The target is TsaB, the dimerization subunit of the tRNA threonylcarbamoyltransferase complex, from Candidatus Levybacteria.

Target sequence: MRNLLIIDTSDNKTIKIALEIDGRKEIVISDSKKLKSQTCLITIKQILEKKNLKPEDLSEIKVNKGPGSFTGLRVGISIANTFSHFLKIPVNGRKIGEIEEPVYN

Starting nanobody, numbered sequentially: QVQLVESGGGLVQPGGSLRLSCAASGSIGGINIMGWYRQAPGEQRESVASMNRGGFTYYADSVKGRFTISRDNAKNTVALQMNSLKPEDTAVYYCHAWVLAGGGAYDYWGQGTQVTVSS

Folding the sequences together gives this model.
């Protein structure tokens, strides 16, 4: 079973989260003006709960690394790297344990 | 790839209305979110309104109650009805598509259409 989490915080005002379960996709857009990290984490939790999944059920993560908003990119990438570290799953197809870096402008 | 073509911009007085339209062509099967961003001079491009394939909508706080997004999934078109326009709505408006393909997400942009709200 392939459970892919896609995180896109490249835009400075919105958060896009997709969850792909064996090819089926669920997508949420959230406004993140003031509390982007917290909003991103809450959105991920909610999309997983809606599908009766726990973070431990994830098999991989994709994160938008840019180009985009400097502040926005750092939020999504930091969260993706943290999930990869604790869940032992790849980010953007990298080896487990390798962190993803942003691409600024 | 995806090509986006906007129309419907122009000059309008405060309190007036405009309707923007955007048509997508090319590899349209992966388009999941369509919407509108705007950019005023010297500012970052910002989200105005978006709609996913299932009809879920997002609106920026500054436009809620005044703007309405609509989407025709069969034709891959999106429209933005802009009512009660204010001078601060003046910007270039860009059509946007967010495409899920190949296990990733990709952004596509139109060329932009100018909206000017001025007395």
């Amino acid at each position: 079973m392939r459970n892919l989490l896609i995180i896109d915080t490249s835009d400075n005002k919105t958060i896009k989260i997709a969850l792909e379960i064996d090819g089926r996709k669920e997508i949420v857009i959230s406004d993140s003006k003031k509390l982007k990290s917290q909003t991103c984490l809450i959105t991920i939790k909610q999309i997983l709960e809606k599908k009766n999944l726990k973070p431990e059920d994830l098999s991989e993560i994709k994160v938008n690394k840019g180009p985009g908003s400097f502040t926005g990119l750092r939020v999504g990438i930091s969260i993706a790297n943290t999930f990869s570290h604790f869940l032992k799953i790849p980010v953007n197809g990298r080896k487990i344990g390798e962190i993803e870096e942003p691409v600024y402008n | 790839q995806v090509q986006l073509v906007e129309s419907g911009g122009g000059l309008v007085q405060p309190g007036g209305s405009l309707r923007l339209s955007c048509a997508a062509s090319g590899s349209i099967g992966g388009i999941n979110i369509m919407g509108w961003y705007r950019q005023a001079p010297g500012e970052q491009r910002e989200s105005v309104a978006s709609m996913n394939r299932g009809g879920f909508t997002y609106y920026a706080d500054s436009v809620k109650g005044r703007f309405t997004i609509s989407r025709d999934n069969a034709k891959n078109t999106v429209a933005l009805q802009m009512n009660s326009l204010k001078p601060e709505d003046t910007a270039v408006y860009y059509c946007h598509a967010w495409v899920l393909a190949g296990g990733g997400a990709y952004d596509y942009w139109g060329q932009g259409t100018q909206v000017t709200v001025s007395s």

All structures and binding effects here are predicted, not measured.

Predicted effect on affinity of N32Y/H96D: strongly detrimental. In the starting template, Asn32 rests against target Ile27 and His96 grazes target Lys16. The design cannot be placed reliably, so neither substitution can be singled out.

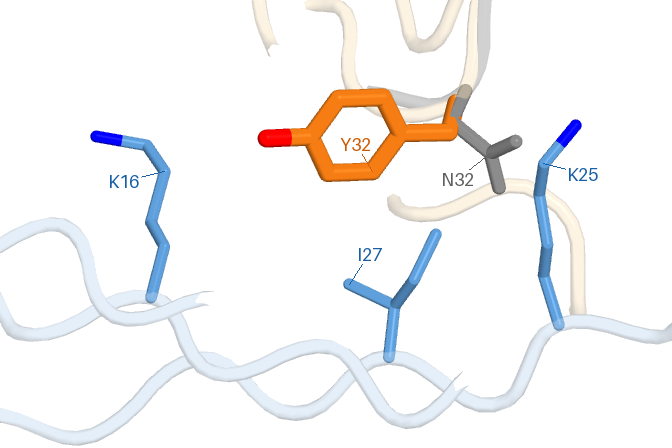
N32Y overlaid on the template's pose near target Lys16, Lys25 and Ile27, with the old side chain gray, the new one orange and target residues blue. These views use one predicted model apiece and draw its polar contacts as dashes; some don't hold up in repeat predictions, and the text doesn't count them.

With Y58H/W98Y, the binder's modelled hold is much looser. Tyr58 normally lies against target Thr14 and Asp31, while CDR3's Trp98 hydrogen-bonds to target Asp8 and covers Lys16, Ala18 and Ile27. Both rings shrink, possibly surrendering needed surface, but no dependable complex emerges to show how.

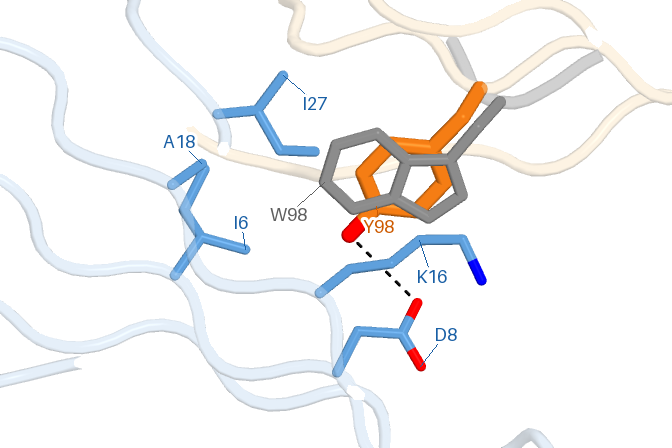
W98Y with target Ile6, Asp8, Lys16, Ala18 and Ile27.

The computed verdict on W98K/L100I is strongly unfavorable. The template's Leu100 sits beside Trp98, against target Ala18, Lys25 and Ile27. The new binding mode is unresolved, though a charged lysine seems a poor replacement for an indole on this largely nonpolar patch.

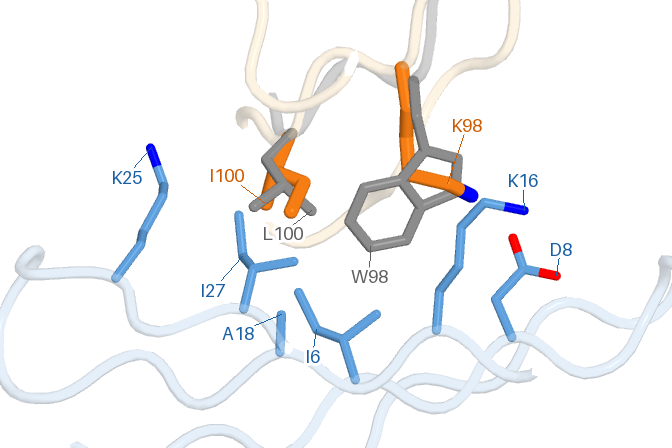
W98K/L100I overlaid on the template's pose near target Asp8, Lys16, Ala18 and Ile27.

After S50I/F56T, the binder is expected to show a large gain in affinity. In CDR2, Ser50 only brushes target Ile29, whereas Ile50 nestles against both Ile29 and Thr14. Thr56 gives up most of the phenylalanine's contact with that same isoleucine. Position 50 may be the better place from which to bury it, although the substitutions are not separated. This design becomes the template.

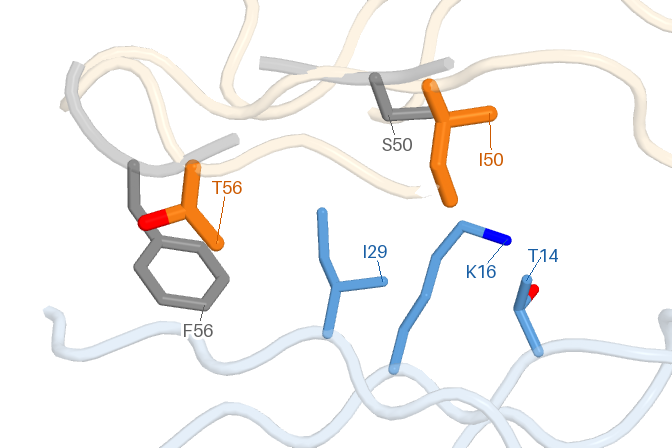
S50I/F56T with target Thr14, Lys16 and Ile29.

As a result of Y58A/W98Y, much predicted affinity is lost. Ala58 hardly reaches target Asp31, which the tyrosine leaned on. Tyr98 preserves the hydrogen bond to target Asp8 and the packing with Lys16 and Ile27, but the binder's Asn32 and Leu100 both come away from Ile27. Thinner packing is a plausible cause, and the template stays.

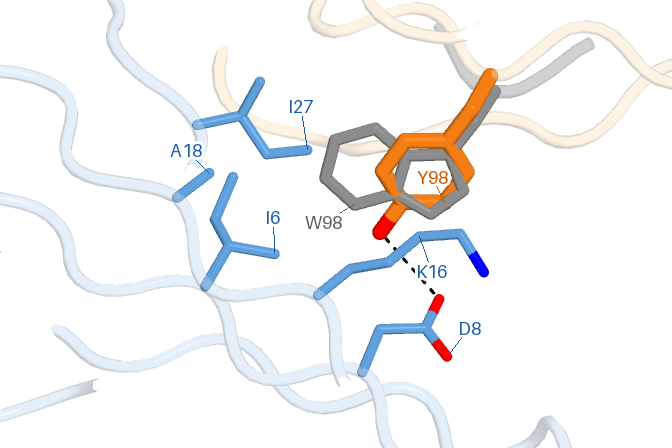
W98Y with target Asp8, Lys16, Ala18 and Ile27.

Expected effect on affinity of L100V: beneficial. The shorter side chain gives up target Ile6 and Ala18 but keeps Lys25 and Ile27, and a backbone hydrogen bond to Lys25 appears. The binder's Trp98 now reaches Ala18, and Gly103 makes a backbone hydrogen bond to target Lys62. Less bulk probably lets CDR3 settle closer to the target's strands. Val100 joins the template.

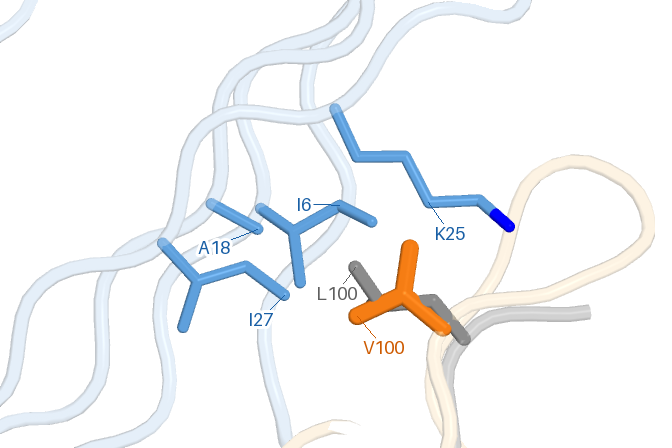
L100V with target Ile6, Ala18, Lys25 and Ile27.

N32M/I50S leaves the predicted hold far looser. It replaces the asparagine next to target Ile27 and removes the isoleucine covering target Thr14 and Ile29. The loss fits a need for nonpolar bulk at position 50, but the complex is too uncertain to interpret and Met32 may share the blame.

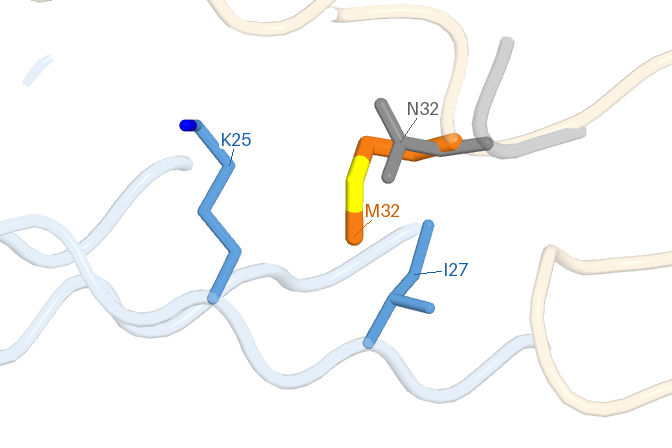
N32M with target Lys25 and Ile27.

The G29S design is computed to be inconsequential for binding. Neither glycine nor serine at this CDR1 position keeps up any contact with the target, so the template retains Gly29.

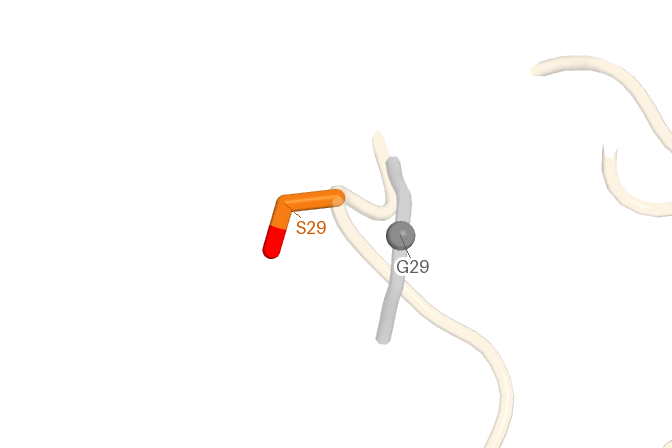
G29S, with no target residue close enough to draw.

After G103L, the binder shows a modelled loss in affinity relative to the template. The backbone hydrogen bond to target Lys62 survives, and the leucine adds no packing. The contacts do not explain the loss; perhaps the loop needs glycine's conformational freedom.

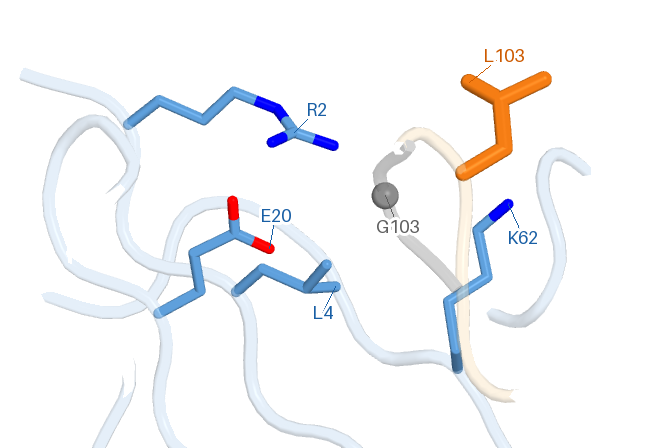
G103L with target Arg2, Leu4, Glu20 and Lys62.

With T56Y/G103F, expected affinity falls sharply. Tyr56 restores an aromatic contact with target Ile29, but Phe103 loses the backbone hydrogen bond to target Lys62 and merely skims that residue. This again suggests that position 103 dislikes bulk, although the tyrosine could also contribute.

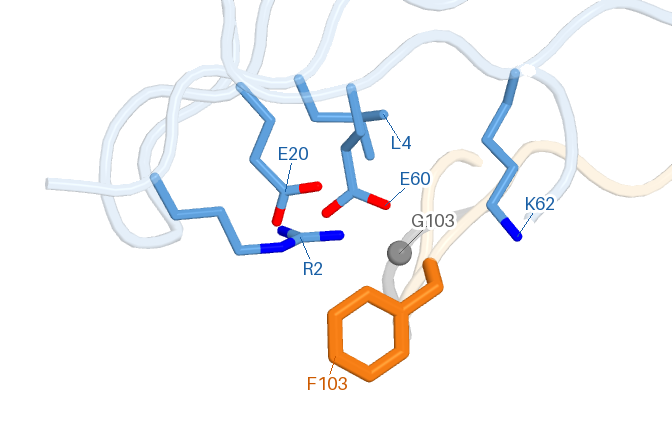
G103F with target Arg2, Leu4, Glu20 and Lys62.

Predicted effect on affinity of G104S/D107N: beneficial. Gly104 has only glancing contact with target Leu4 and Ile6, while Ser104 hydrogen-bonds to target Lys62. The binder's Asp107 sits near target Asp8, pairing two negative charges; Asn107 removes that repulsion and hydrogen-bonds to it. Either substitution could account for the gain, and both enter the template.

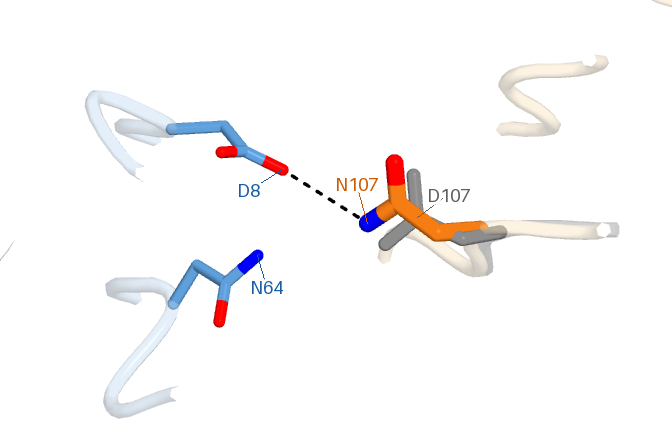
D107N with target Asp8 and Asn64.

G29S, repeated on the updated template, makes the modelled hold neither tighter nor looser. The position still has no lasting contact with the target, and the glycine stays.

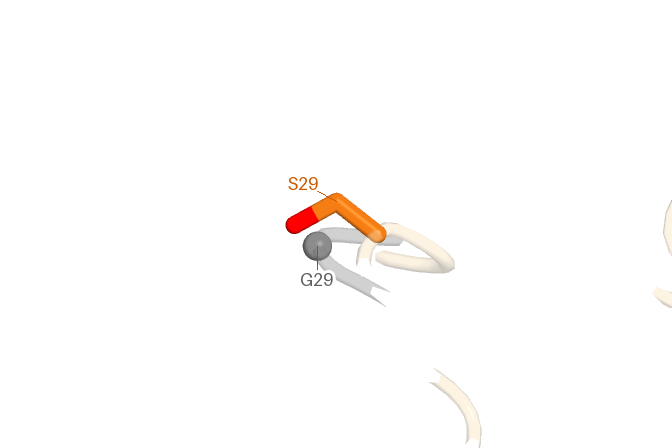
G29S, with no target residue within drawing range.

The computed verdict on I33V/V100I is detrimental. In CDR1, Ile33 spans target Lys16, Ile27 and Ile29, but valine reaches only Ile29. Ile100 adds packing with target Ile6 and Ile27 while losing the backbone hydrogen bond to Lys25. In the binder's framework, Tyr37 loses its hydrogen bond to target Asp11, and Gln44 gains one to target Asn12. The losses apparently outweigh the gains, with neither substitution isolated.

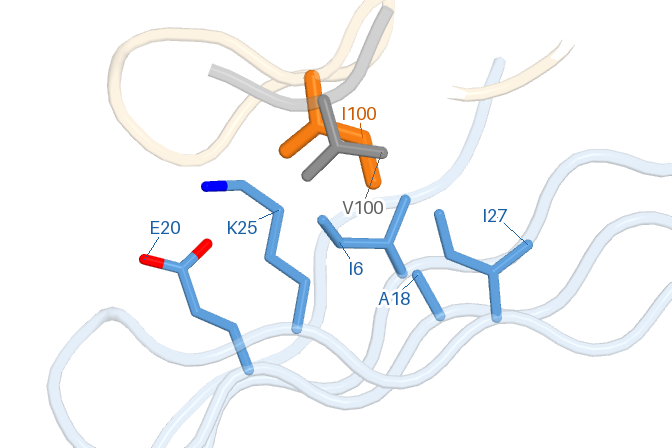
V100I with target Ile6, Ala18, Lys25 and Ile27.

After Y58R/V100F, predicted affinity falls far below the template's. Locally the design looks attractive. Arg58 trades tyrosine's packing on target Thr14 and Asp31 for a salt bridge with Asp31, and it both touches Ile29 and hydrogen-bonds to its backbone. Phe100 keeps the backbone bond to target Lys25 and adds Ile6, Ala18 and Glu20.

Elsewhere, Gln44 bonds to target Asn12, but three contacts disappear: Ile33 with target Ile27, Ile50 with target Thr14, and Tyr37's hydrogen bond to target Asp11. The new side chains may be shifting the binder out of its best fit.

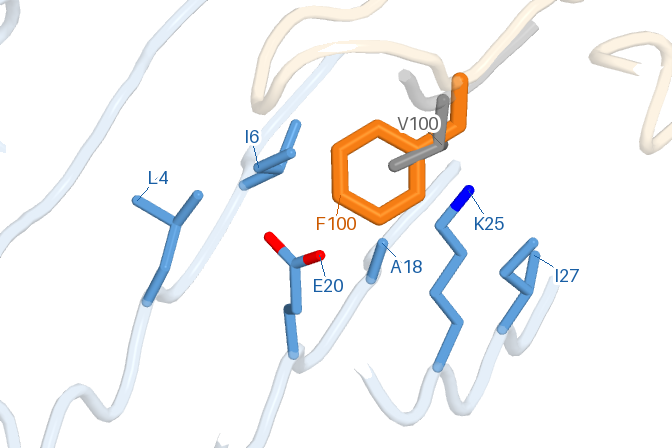
V100F with target Ile6, Ala18, Glu20 and Lys25.

With I50L, affinity is expected to be neither gained nor lost. Leucine covers target Thr14 and Ile29 as isoleucine does, suggesting that nonpolar bulk matters more here than branching. New contacts from Gln44 to target Asn12 and from Tyr58 to target Ile29 bring no clear benefit, and Ile50 stays.

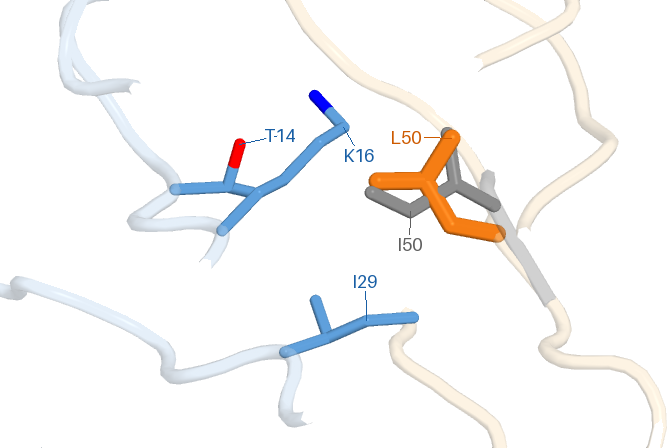
I50L with target Thr14, Lys16 and Ile29.

Effect on affinity of G102R: essentially none expected. Neither residue engages the target consistently at this CDR3 position. Ser104 loses its hydrogen bond to target Lys62 at no evident cost, hinting that this bond is dispensable. The template is unchanged.

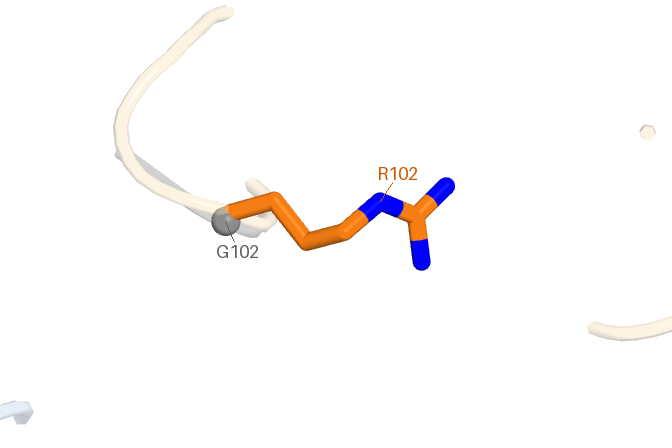
G102R, with no target residue near enough to show.

V100K makes the computed hold much looser. The template's valine lies against target Lys25 and bonds to it through the backbone. The design yields no trustworthy placement, but a long, positive side chain would plausibly be repelled by that lysine and fit the nearby nonpolar residues badly.

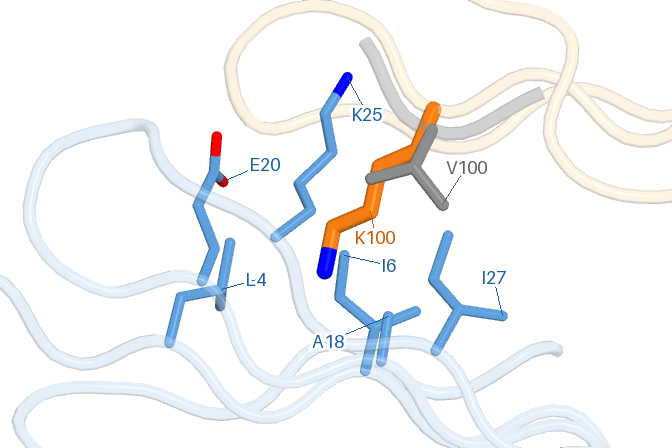
V100K overlaid on the template's pose near target Ile6, Glu20, Lys25 and Ile27.

The predicted verdict on W98Y alone is strongly detrimental. Tyrosine still touches target Asp8, Lys16 and Ile27, but loses Ile6, Ala18 and the hydrogen bond to Asp8. The hydrogen bonds from Tyr37 to target Asp11 and from Asn107 to target Asp8 also go. The larger indole appears to anchor the interface, consistent with the losses in every paired design that replaced it.

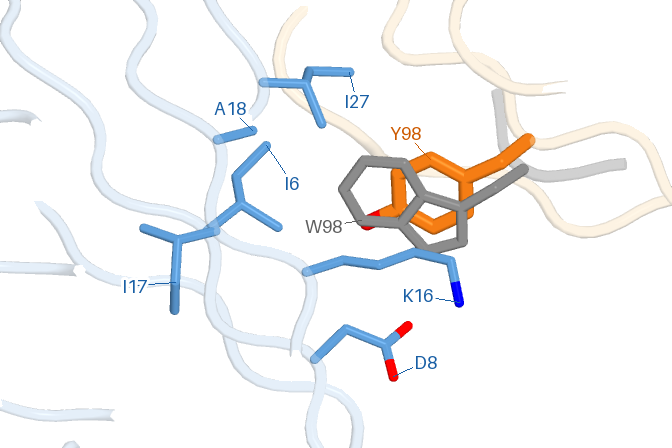
W98Y with target Ile6, Asp8, Lys16, Ala18 and Ile27.

The best design overall carries S50I/F56T/L100V/G104S/D107N. Its interface is modelled with confidence, and its predicted binding is far stronger than the starting nanobody's.

Final sequence: QVQLVESGGGLVQPGGSLRLSCAASGSIGGINIMGWYRQAPGEQRESVAIMNRGGTTYYADSVKGRFTISRDNAKNTVALQMNSLKPEDTAVYYCHAWVVAGGSAYNYWGQGTQVTVSS

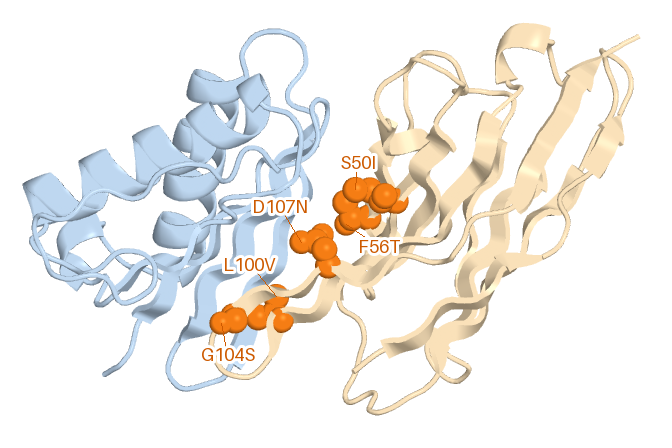
The final complex, with the target pale blue, the binder pale orange and the substituted side chains as orange spheres.

The predictions favor a binder that covers the nonpolar face of the target's strands and hydrogen-bonds to the charged residues around it. Trp98 is central, spanning target Ile6, Lys16, Ala18 and Ile27 while bonding to Asp8. Isoleucine or leucine at position 50 covers target Thr14 and Ile29. Ile33 and Tyr58 extend the packing, Asn32 adjoins target Ile27, and Tyr37 bonds to target Asp11 and Lys16. These four look worth keeping, though none was changed alone.

In CDR3, the predictions favor compact valine at 100 and glycine at 103, whose backbones bond to target Lys25 and Lys62, respectively. Neutral asparagine at 107, adopted alongside Ser104, suits target Asp8. The things to avoid are a smaller ring at 98, lysine at 100, bulk at 103 and probably a negative charge beside target Asp8. Extra local contacts are not expected to help when they come at the cost of packing elsewhere.